User: The surface this antibody Fv covers is a set of strands, an adjoining helix and an acidic loop on an iron-sulfur cluster assembly accessory protein from Pseudomonadota.

Target: MFTVTPAAAEQIIKSAREGQMEGMPLRIAARRETDGSIQYAMGFADETTENDLTFSESGVTIVIAPSSIDLLNGCTLDYVQLDDGEYNFIFLNPNDPNYTPPPADDSGTEHAL

Starting binder: VH: QVQLVQSGAEVKKPGASVKVSCKAFGYTSMFQSTHWVRQAPGQGLEWVGWIKPNNGDTNYAQKFQGRVTMTRDTSISTAYMELSRLRSDDTAVYYCARRDVRNLNSYIWGQGTMVTVSS VL: DIQMTQSPSSVSASVGDRVTIACRASESIGSYLNWYQQRPGKAPQLLIYAASKLASGVPSRFSGSGSGTDFTLTINSLQPEDFATYYCQQRGSKSATFGGGTKLEIK

Folding the sequences together gives this model.
Amino acid sequence: MFTVTPAAAEQIIKSAREGQMEGMPLRIAARRETDGSIQYAMGFADETTENDLTFSESGVTIVIAPSSIDLLNGCTLDYVQLDDGEYNFIFLNPNDPNYTPPPADDSGTEHAL
Amino acid sequence: QVQLVQSGAEVKKPGASVKVSCKAFGYTSMFQSTHWVRQAPGQGLEWVGWIKPNNGDTNYAQKFQGRVTMTRDTSISTAYMELSRLRSDDTAVYYCARRDVRNLNSYIWGQGTMVTVSS
Amino acid sequence: DIQMTQSPSSVSASVGDRVTIACRASESIGSYLNWYQQRPGKAPQLLIYAASKLASGVPSRFSGSGSGTDFTLTINSLQPEDFATYYCQQRGSKSATFGGGTKLEIK
């Protein structure tokens, strides 16, 4: 299942307001590259199809095309401060070879990119 | 993989303007800024500014304030940098760069656009 | 904008040498400093981020240190492919200013 943290949901809602896209669903896409890594995309979309997976998470409507569903299964979208001080969205995705899962005791683990 | 492809080389006279484009191919995010960086021949790198595609917000280096305008067209995944009142010392290669969404600690760079300003 | 001062502007060295390049910020930037390598005719490539963290695929002979205003890039046991120009870049503000560069030439 794809999940969105409260921090990410807050930033998505804020960004929609700032871009005058309130109420538009957030489309999230994933594609596996030839080297095995996953390429991500996201943006507000005004078009959906009946085959899209659509659901609400933390007050945000998420849309995922059929081709992306398996790659995003178990993924969490978070919004964190990167090591250079800039805040950004990250995909905590067990299907991504670049992902390192957080430890069980929550002791300062860096998020996978 | 995201690729950034820039518009072709330009030759301009002093006092003119130039508009360079940077199109992103592949999966992209509306939340990733596009940076512009230039390099005069034989000289160092110079940050010009950035633009956020989501809302069009910009931040320009003080040196370029008043002469540079950055815009974007999200429908074609393209960012633009326009530099006005060109001088000979604006001759440079102009690069665009965006964070690599697979590794947010690194950047993907366009191929560069040579802008030559000569009388 | 935060000014970045890099020294030396150039250095000649031999394969196997240890080279140290300095970068100073006009105000504290914490550890928000990147190092780039640029080979002739190519776009810059990230070597080090957050002052001391190696970018993916960068050999361990590269190291970075420092915080606040004073930073150092060190190349241990210089290799032929290391002859390039090196730039620091600050990210301690909304801007992303670069140092003036250090050209590393073969002796």
């Amino acid at each position: 299942m794809f999940t969105v943290t409260p921090a990410a949901a807050e930033q998505i809602i804020k960004s929609a307001r700032e871009g005058q896209m309130e109420g538009m669903p957030l489309r999230i896409a994933a594609r596996r590259e030839t080297d095995g890594s996953i390429q991500y995309a996201m943006g507000f979309a005004d078009e959906t199809t009946e085959n899209d997976l659509t659901f609400s998470e933390s007050g945000v409507t998420i849309v995922i095309a059929p081709s992306s569903i398996d790659l995003l299964n178990g993924c969490t979208l978070d919004y964190v401060q990167l090591d250079d001080g800039e805040y950004n969205f990250i995909f905590l995705n067990p299907n991504d070879p670049n992902y390192t899962p957080p430890p069980a005791d929550d002791s300062g683990t860096e998020h996978a990119l | 993989q995201v690729q950034l492809v820039q518009s072709g080389a330009e030759v301009k006279k002093p006092g003119a303007s130039v508009k360079v484009s940077c199109k992103a191919f592949g999966y992209t995010s509306m939340f990733q800024s596009t940076h512009w960086v230039r390099q005069a021949p034989g000289q160092g790198l110079e940050w010009v500014g950035w633009i956020k595609p989501n809302n069009g917000d910009t931040n320009y280096a003080q040196k370029f304030q008043g002469r540079v305008t950055m815009t974007r067209d999200t429908s074609i995944s393209t960012a633009y940098m326009e530099l006005s009142r060109l001088r000979s010392d604006d001759t440079a290669v102009y690069y665009c760069a965006r964070r690599d969404v697979r590794n947010l600690n690194s950047y993907i760079w366009g191929q560069g656009t040579m802008v030559t300003v000569s009388s | 904008d935060i000014q970045m001062t890099q020294s030396p502007s150039s250095v000649s060295a031999s394969v196997g040498d240890r080279v140290t390049i300095a970068c100073r910020a006009s105000e504290s930037i914490g550890s928000y400093l990147n190092w780039y390598q640029q080979r002739p005719g190519k776009a810059p490539q990230l070597l080090i981020y957050a002052a001391s963290k190696l970018a993916s695929g960068v050999p361990s002979r590269f190291s970075g240190s420092g915080s606040g205003t004073d930073f150092t890039l060190t190349i241990n046991s210089l290799q032929p492919e290391d002859f390039a120009t090196y730039y620091c870049q600050q990210r301690g503000s909304k801007s992303a200013t670069f140092g003036g560069g250090t050209k590393l030439e073969i002796k």

How should I read your answers?

Advisor: Every structure and binding outcome here is computed, not measured. Numbering runs sequentially along each chain, without an antibody scheme. Binder residues are labelled heavy or light, and all others belong to the target. Each variant is compared with the parent sequence, the best design up to that point.

User: I'm deciding whether to order heavy F31→V. Does it bind better or worse?

Advisor: Far worse; predicted binding drops sharply. Heavy F31, in CDR-H1, nestles among target S15, L26, M42, F44 and F89. Valine is probably too small to fill that largely hydrophobic pocket, and the variant cannot be placed reliably on the target.

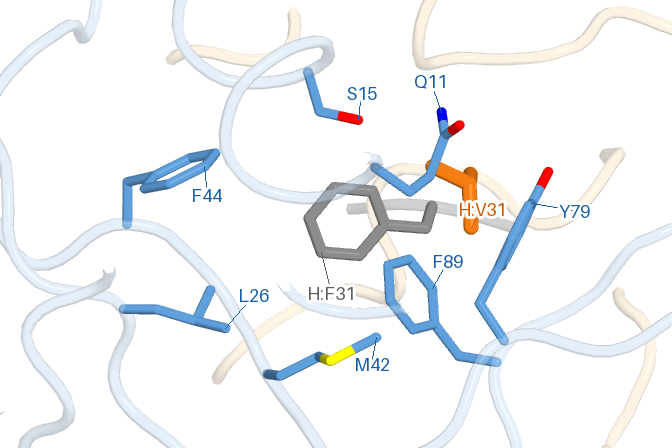
Heavy F31→V near target L26, M42, F44 and F89, with the old side chain gray, the new one orange and target residues blue. In every panel, a dashed line is a polar contact in that particular model; some don't hold up in repeat predictions, and the text doesn't count them.

User: Tell me plainly whether heavy N55→Q with heavy R99→M helps or harms.

Advisor: It harms predicted binding badly. Heavy N55 in CDR-H2 rests against target E18, while heavy R99 in CDR-H3 touches L82 and forms salt bridges with D84 and E86. Methionine cannot make those bridges, a plausible cause, but the bound arrangement is uncertain and either mutation could contribute.

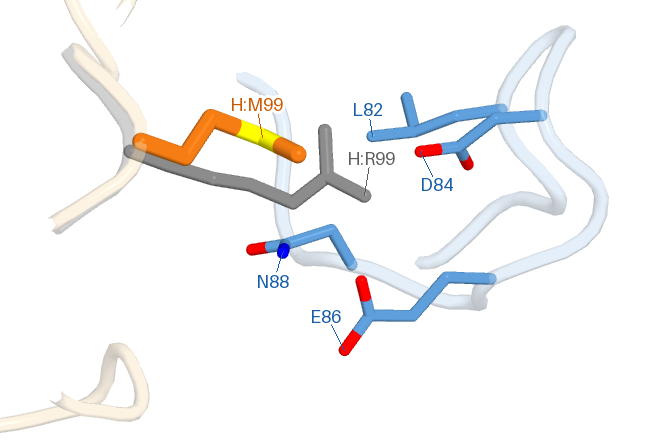
Heavy R99→M overlaid on the parent pose, near target L82, D84 and E86.

User: Would heavy S29→Y with heavy F31→L compromise the hold?

Advisor: Yes, the prediction is a severe loss. Heavy S29 in CDR-H1 only grazes target M42, and the variant has no dependable pose. Leucine may fill the pocket less well than the flat ring of heavy F31, though the added tyrosine could also interfere.

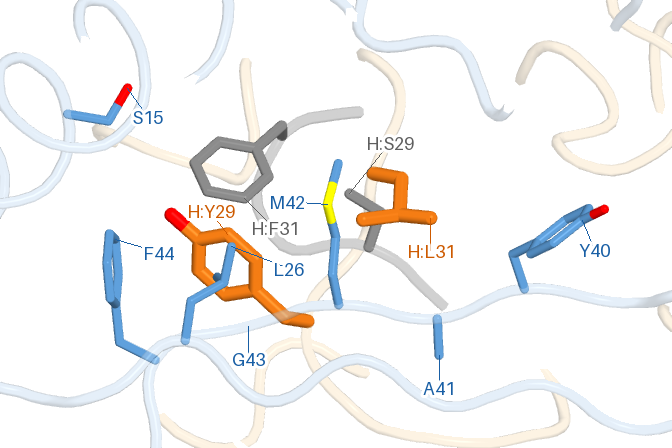
Heavy F31→L and heavy S29→Y overlaid on the parent pose, near target L26, M42 and F44.

User: Would heavy N54→Y outcompete the parent sequence?

Advisor: Yes, by a wide predicted margin. Heavy N54 in CDR-H2 hydrogen-bonds to the backbone of target S15. Tyrosine instead lies against S15 and hydrogen-bonds to E18, so it appears to cover more helix while still offering a polar group. This variant becomes the parent sequence.

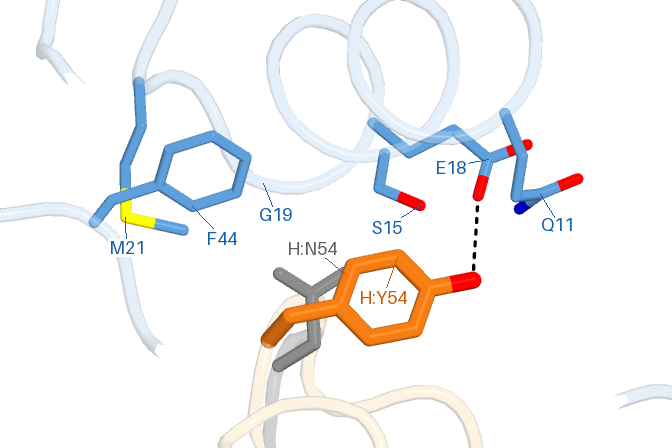
Heavy N54→Y beside target S15 and E18.

User: Would heavy S29→Q with heavy F31→R bind weaker or stronger?

Advisor: Much weaker, as modelled, with no trustworthy pose. Heavy S29 has little contact to lose, but replacing heavy F31 puts a charge where a ring meets target L26, M42 and F44. Burying that charge is probably costly, although the two mutations aren't separated.

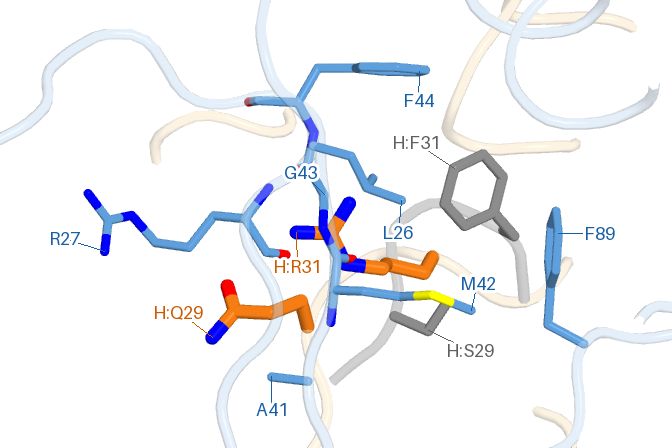
Heavy F31→R and heavy S29→Q overlaid on the parent pose, near target L26, M42 and F89.

User: Give a verdict on heavy Y27→N with heavy D100→N: tighter, looser or the same?

Advisor: Far looser, by prediction. Heavy Y27 in CDR-H1 spreads across target A29, A30, R31, Q39, Y40 and A41, whereas asparagine only skims Q39 and Y40. In CDR-H3, heavy position 100 loses its faint touch on Q39, and heavy R102 stops packing there. The missing ring is the likelier cause.

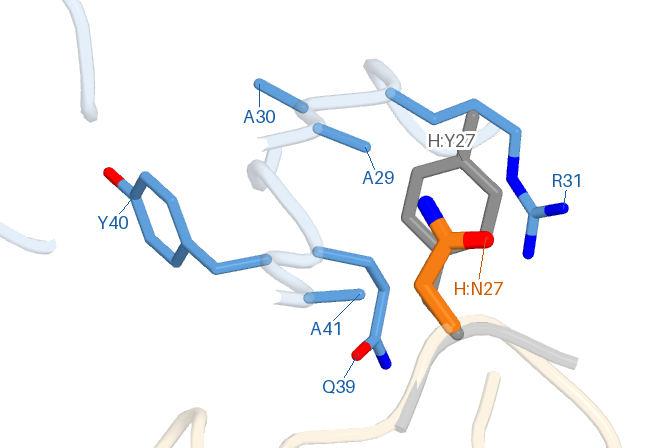
Heavy Y27→N beside target A29, R31, Q39 and Y40.

User: Is heavy Y27→R with heavy R99→I a better or worse variant to order?

Advisor: Far worse; computed binding falls steeply. It removes both the ring lying across the target's strands and the salt bridges to D84 and E86. Either loss might suffice, and the complex is too uncertain to describe new contacts.

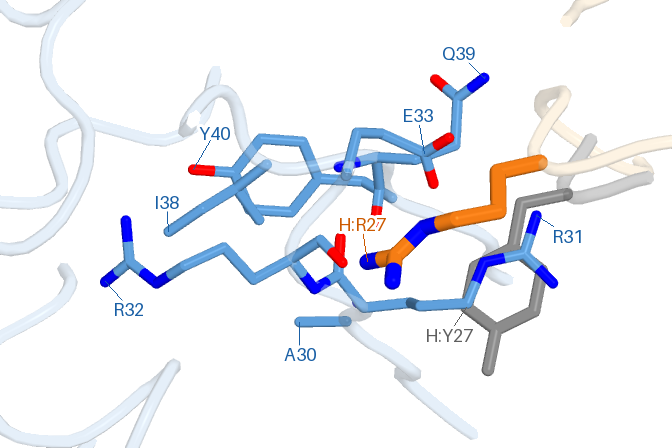
Heavy Y27→R overlaid on the parent pose, near target R31, Q39 and Y40.

User: Does heavy V101→T with light R91→K help or harm?

Advisor: It helps predicted binding. Heavy V101 in CDR-H3 hardly reaches target Q39 and Y40. Threonine, similar in size but bearing a hydroxyl, hydrogen-bonds to Q39 and the Y40 backbone and rests against Y40. In CDR-L3, light K91 keeps the salt bridges to D84 and E86.

Elsewhere, heavy R102 gains hydrogen bonds to Q39 and N98, while heavy Q32 loses its bond to N88. The hydroxyl may explain the gain, but neither mutation is tested alone. Both join the parent sequence.

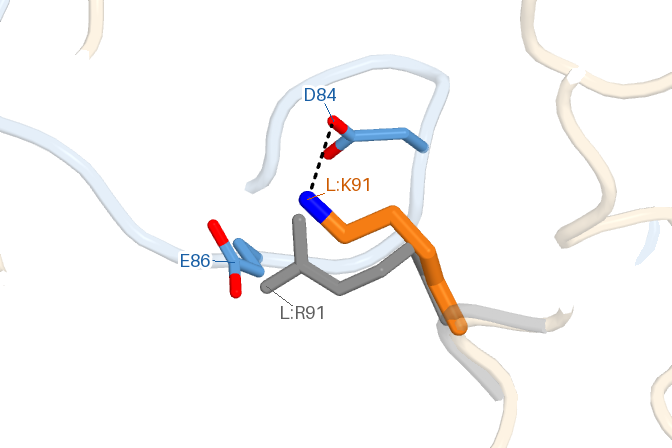
Light R91→K beside target D84 and E86.

User: Is heavy R102→E likely to compromise the hold?

Advisor: Yes, the modelled hold weakens. Heavy R102 hydrogen-bonds to target Q39 and, through its backbone, to N98. Glutamate bonds to S37 and Q39 but sits near D35, where like charges probably repel. Heavy T101 also loses its contacts with Y40.

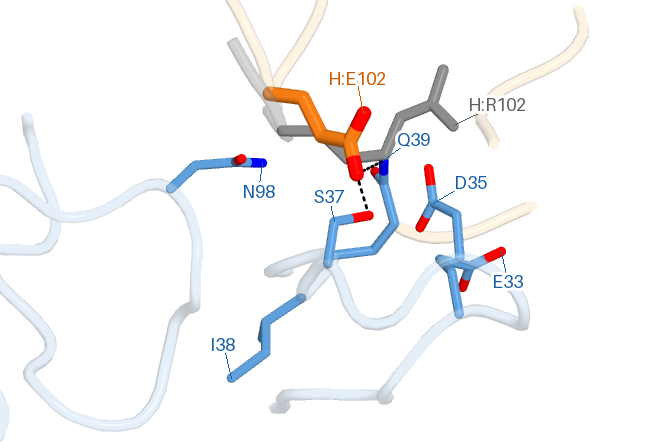
Heavy R102→E near target D35, S37 and Q39.

User: Would heavy Y54→P with heavy L104→I outcompete the parent sequence?

Advisor: No, it is expected to lose. Proline still touches target S15 but gives up the hydrogen bond to E18 and may constrain the loop. In CDR-H3, heavy I104 keeps the L82 contact and adds N88, so suspicion falls more on the proline.

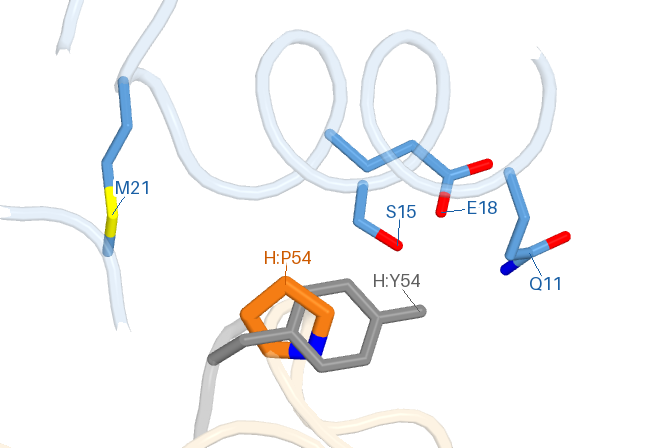
Heavy Y54→P beside target S15 and E18.

User: Is heavy F31→V with light K53→T weaker or stronger?

Advisor: Much weaker, in the prediction. The binder shifts, with heavy V31 meeting target Y40, M42 and F91 instead of filling the original pocket. In CDR-L2, light T53 loses the lysine's salt bridge to D83. New hydrogen bonds from heavy T28 and heavy S29 apparently don't compensate. The valine was already damaging alone, so the threonine's share is unclear.

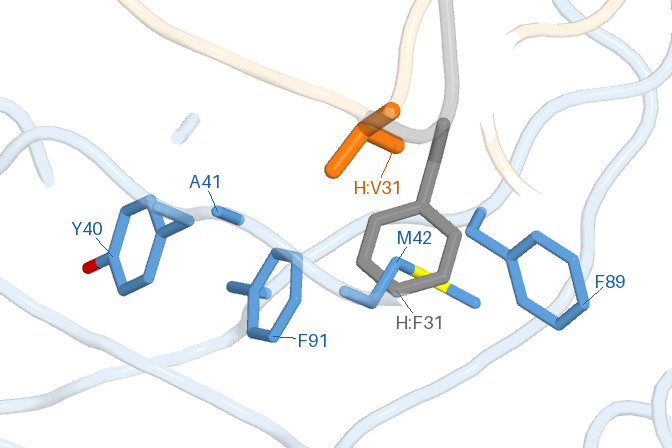
Heavy F31→V near target Y40, M42 and F91, with the old binder overlaid on the new pose.

User: What is the verdict on heavy Y27→F with heavy Y54→N?

Advisor: Looser, as computed. Phenylalanine covers the same strand residues as heavy Y27, though a backbone hydrogen bond to target Q39 disappears. Heavy N54 returns to bonding the S15 backbone and loses E18. Undoing that earlier gain could account for the drop.

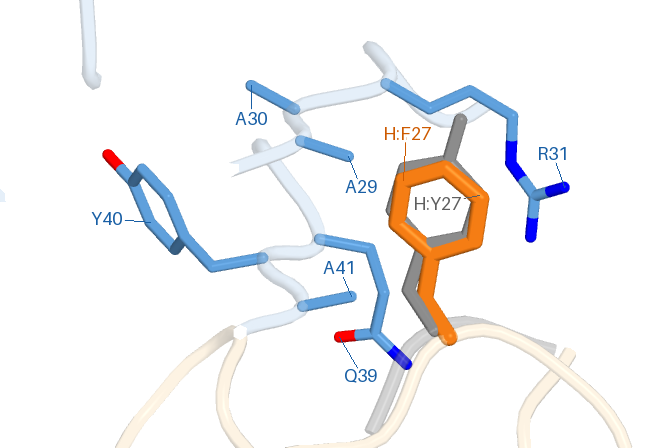
Heavy Y27→F beside target A29, R31, Q39 and Y40.

User: If I order heavy M30→E, should I expect better or worse binding?

Advisor: Neither; predicted binding is about the same. This CDR-H1 residue trades packing against target M21 and F44 for a hydrogen bond to the F44 backbone. Its backbone pairing with M42 survives, which may explain the tolerance. The parent sequence keeps methionine.

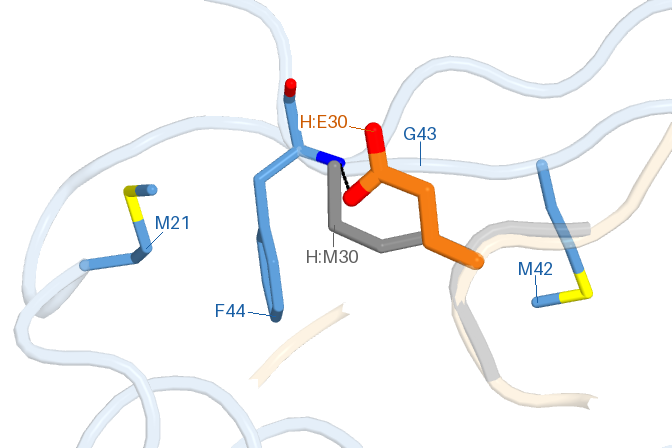
Heavy M30→E near target M21, M42, G43 and F44.

User: Plainly, does heavy S33→L with light K91→S help or harm?

Advisor: Neither, really, in the models. Light S91 gives up the salt bridges to target D84 and E86 but touches D84 and hydrogen-bonds to its backbone. Heavy L33 in CDR-H1 reaches E86, where serine made no lasting contact. Gains may offset losses, and neither mutation is kept.

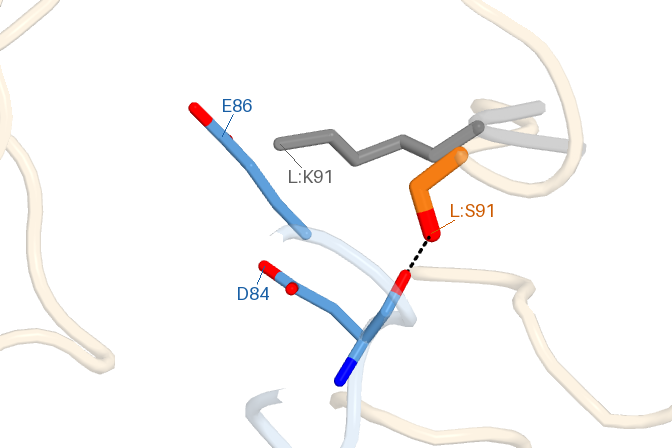
Light K91→S beside target D84 and E86.

User: Would heavy T101→E with heavy R102→H compromise the hold?

Advisor: Yes, the computed hold is far poorer. Heavy E101 loses threonine's hydrogen bonds to target Q39 and Y40, only brushing the latter. Heavy H102 meets S37 and bonds to N98 but lets go of Q39. Losing this polar network while making the loop more negative is a plausible cause.

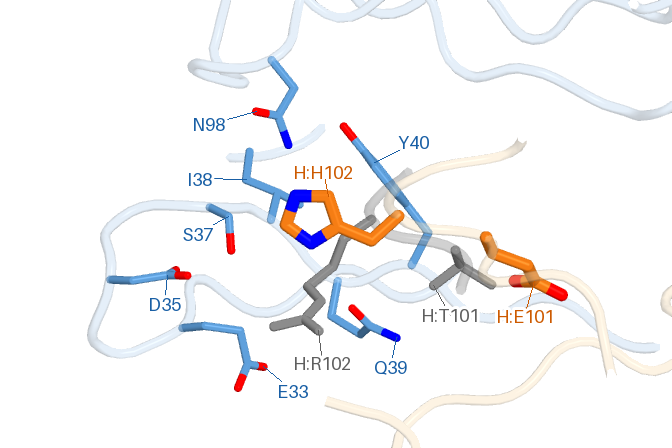
Heavy T101→E and heavy R102→H near target S37, Q39, Y40 and N98.

User: Would heavy R102→N outcompete the parent sequence?

Advisor: Plausibly not; the predictions look evenly matched. Asparagine rests against target I38 in place of arginine's contacts with Q39 and N98. A positive charge therefore seems dispensable here, although the parent sequence retains it.

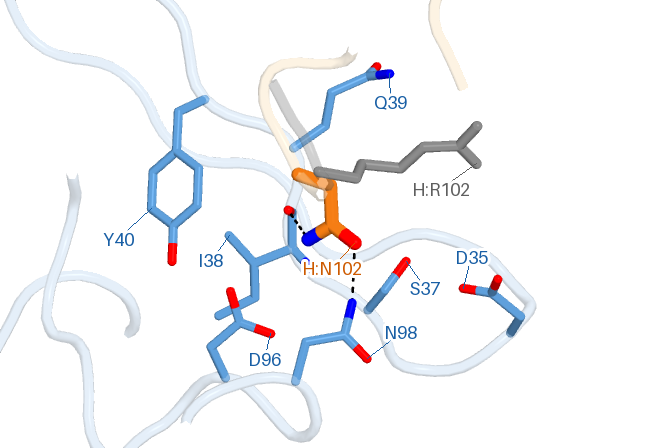
Heavy R102→N near target I38, Q39 and N98.

User: Would light A50→N bind weaker or stronger?

Advisor: Probably neither; modelled binding is roughly equal. Both side chains at this CDR-L2 position lie against target D83, and the amide adds no hydrogen bond to the target. Alanine stays.

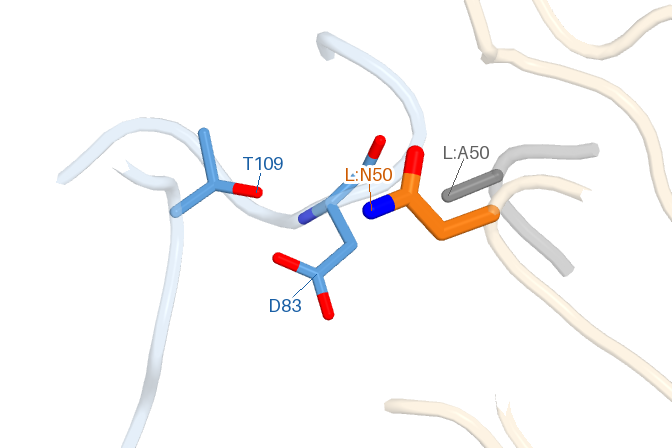
Light A50→N near target D83 and T109.

User: Give a verdict on heavy T34→I with light K94→S: tighter, looser or the same?

Advisor: Tighter, by prediction. Neither position, in CDR-H1 and CDR-L3 respectively, touches the target consistently before or after. Elsewhere, heavy D100 gains a hydrogen bond to Q39 and heavy R102 a salt bridge with D35. The loops may settle differently, but direct contacts don't explain the result or say which mutation matters. Both are carried forward.

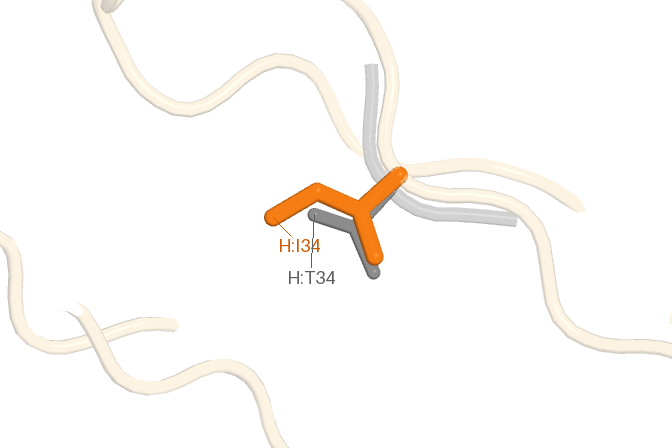
Heavy T34→I, with no target residue close enough to draw.

User: Which design comes out best overall?

Advisor: The one combining heavy T34→I, heavy N54→Y, heavy V101→T, light R91→K and light K94→S. It is predicted to bind far better than the starting binder, and its interface is modelled with confidence.

Final binder: VH: QVQLVQSGAEVKKPGASVKVSCKAFGYTSMFQSIHWVRQAPGQGLEWVGWIKPYNGDTNYAQKFQGRVTMTRDTSISTAYMELSRLRSDDTAVYYCARRDTRNLNSYIWGQGTMVTVSS VL: DIQMTQSPSSVSASVGDRVTIACRASESIGSYLNWYQQRPGKAPQLLIYAASKLASGVPSRFSGSGSGTDFTLTINSLQPEDFATYYCQQKGSSSATFGGGTKLEIK

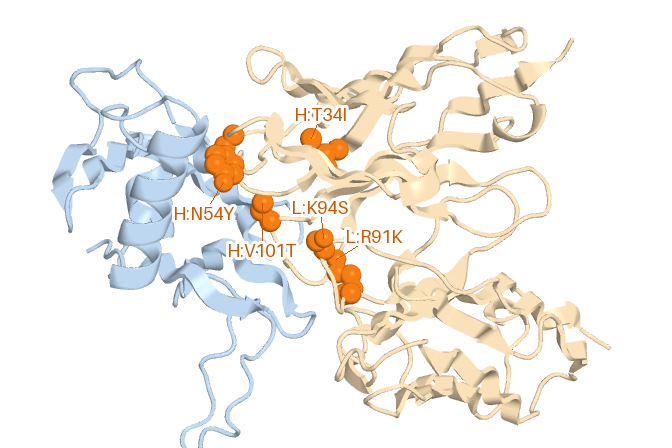
The final complex, with the target pale blue, the binder pale orange and side chains that differ from the start as orange spheres.

User: What does this target want from a binder?

Advisor: The predictions favor aromatic rings on its strands and helix: phenylalanine at heavy 31 in the pocket around target L26, M42, F44 and F89, tyrosine at heavy 54 against S15 and E18, and probably a ring at heavy 27, though that position only changes alongside others. Heavy T28 and heavy M30 add backbone pairing with M42.

They also favor a small hydrogen-bonding residue at heavy 101, facing target Q39 and Y40, and positive charge toward the acidic D83, D84 and E86, supplied by heavy R99, light K53 and light K91. That evidence comes from paired mutations, as does the support for heavy I34 and light S94, and the charge at light 91 appears replaceable when heavy L33 is present.

Heavy 30 tolerates glutamate, and heavy 102 and light 50 tolerate asparagine. The predictions argue against aliphatic or charged replacements at heavy 31, removing the rings at heavy 27 or heavy 54, and placing an acid at heavy 102 beside target D35.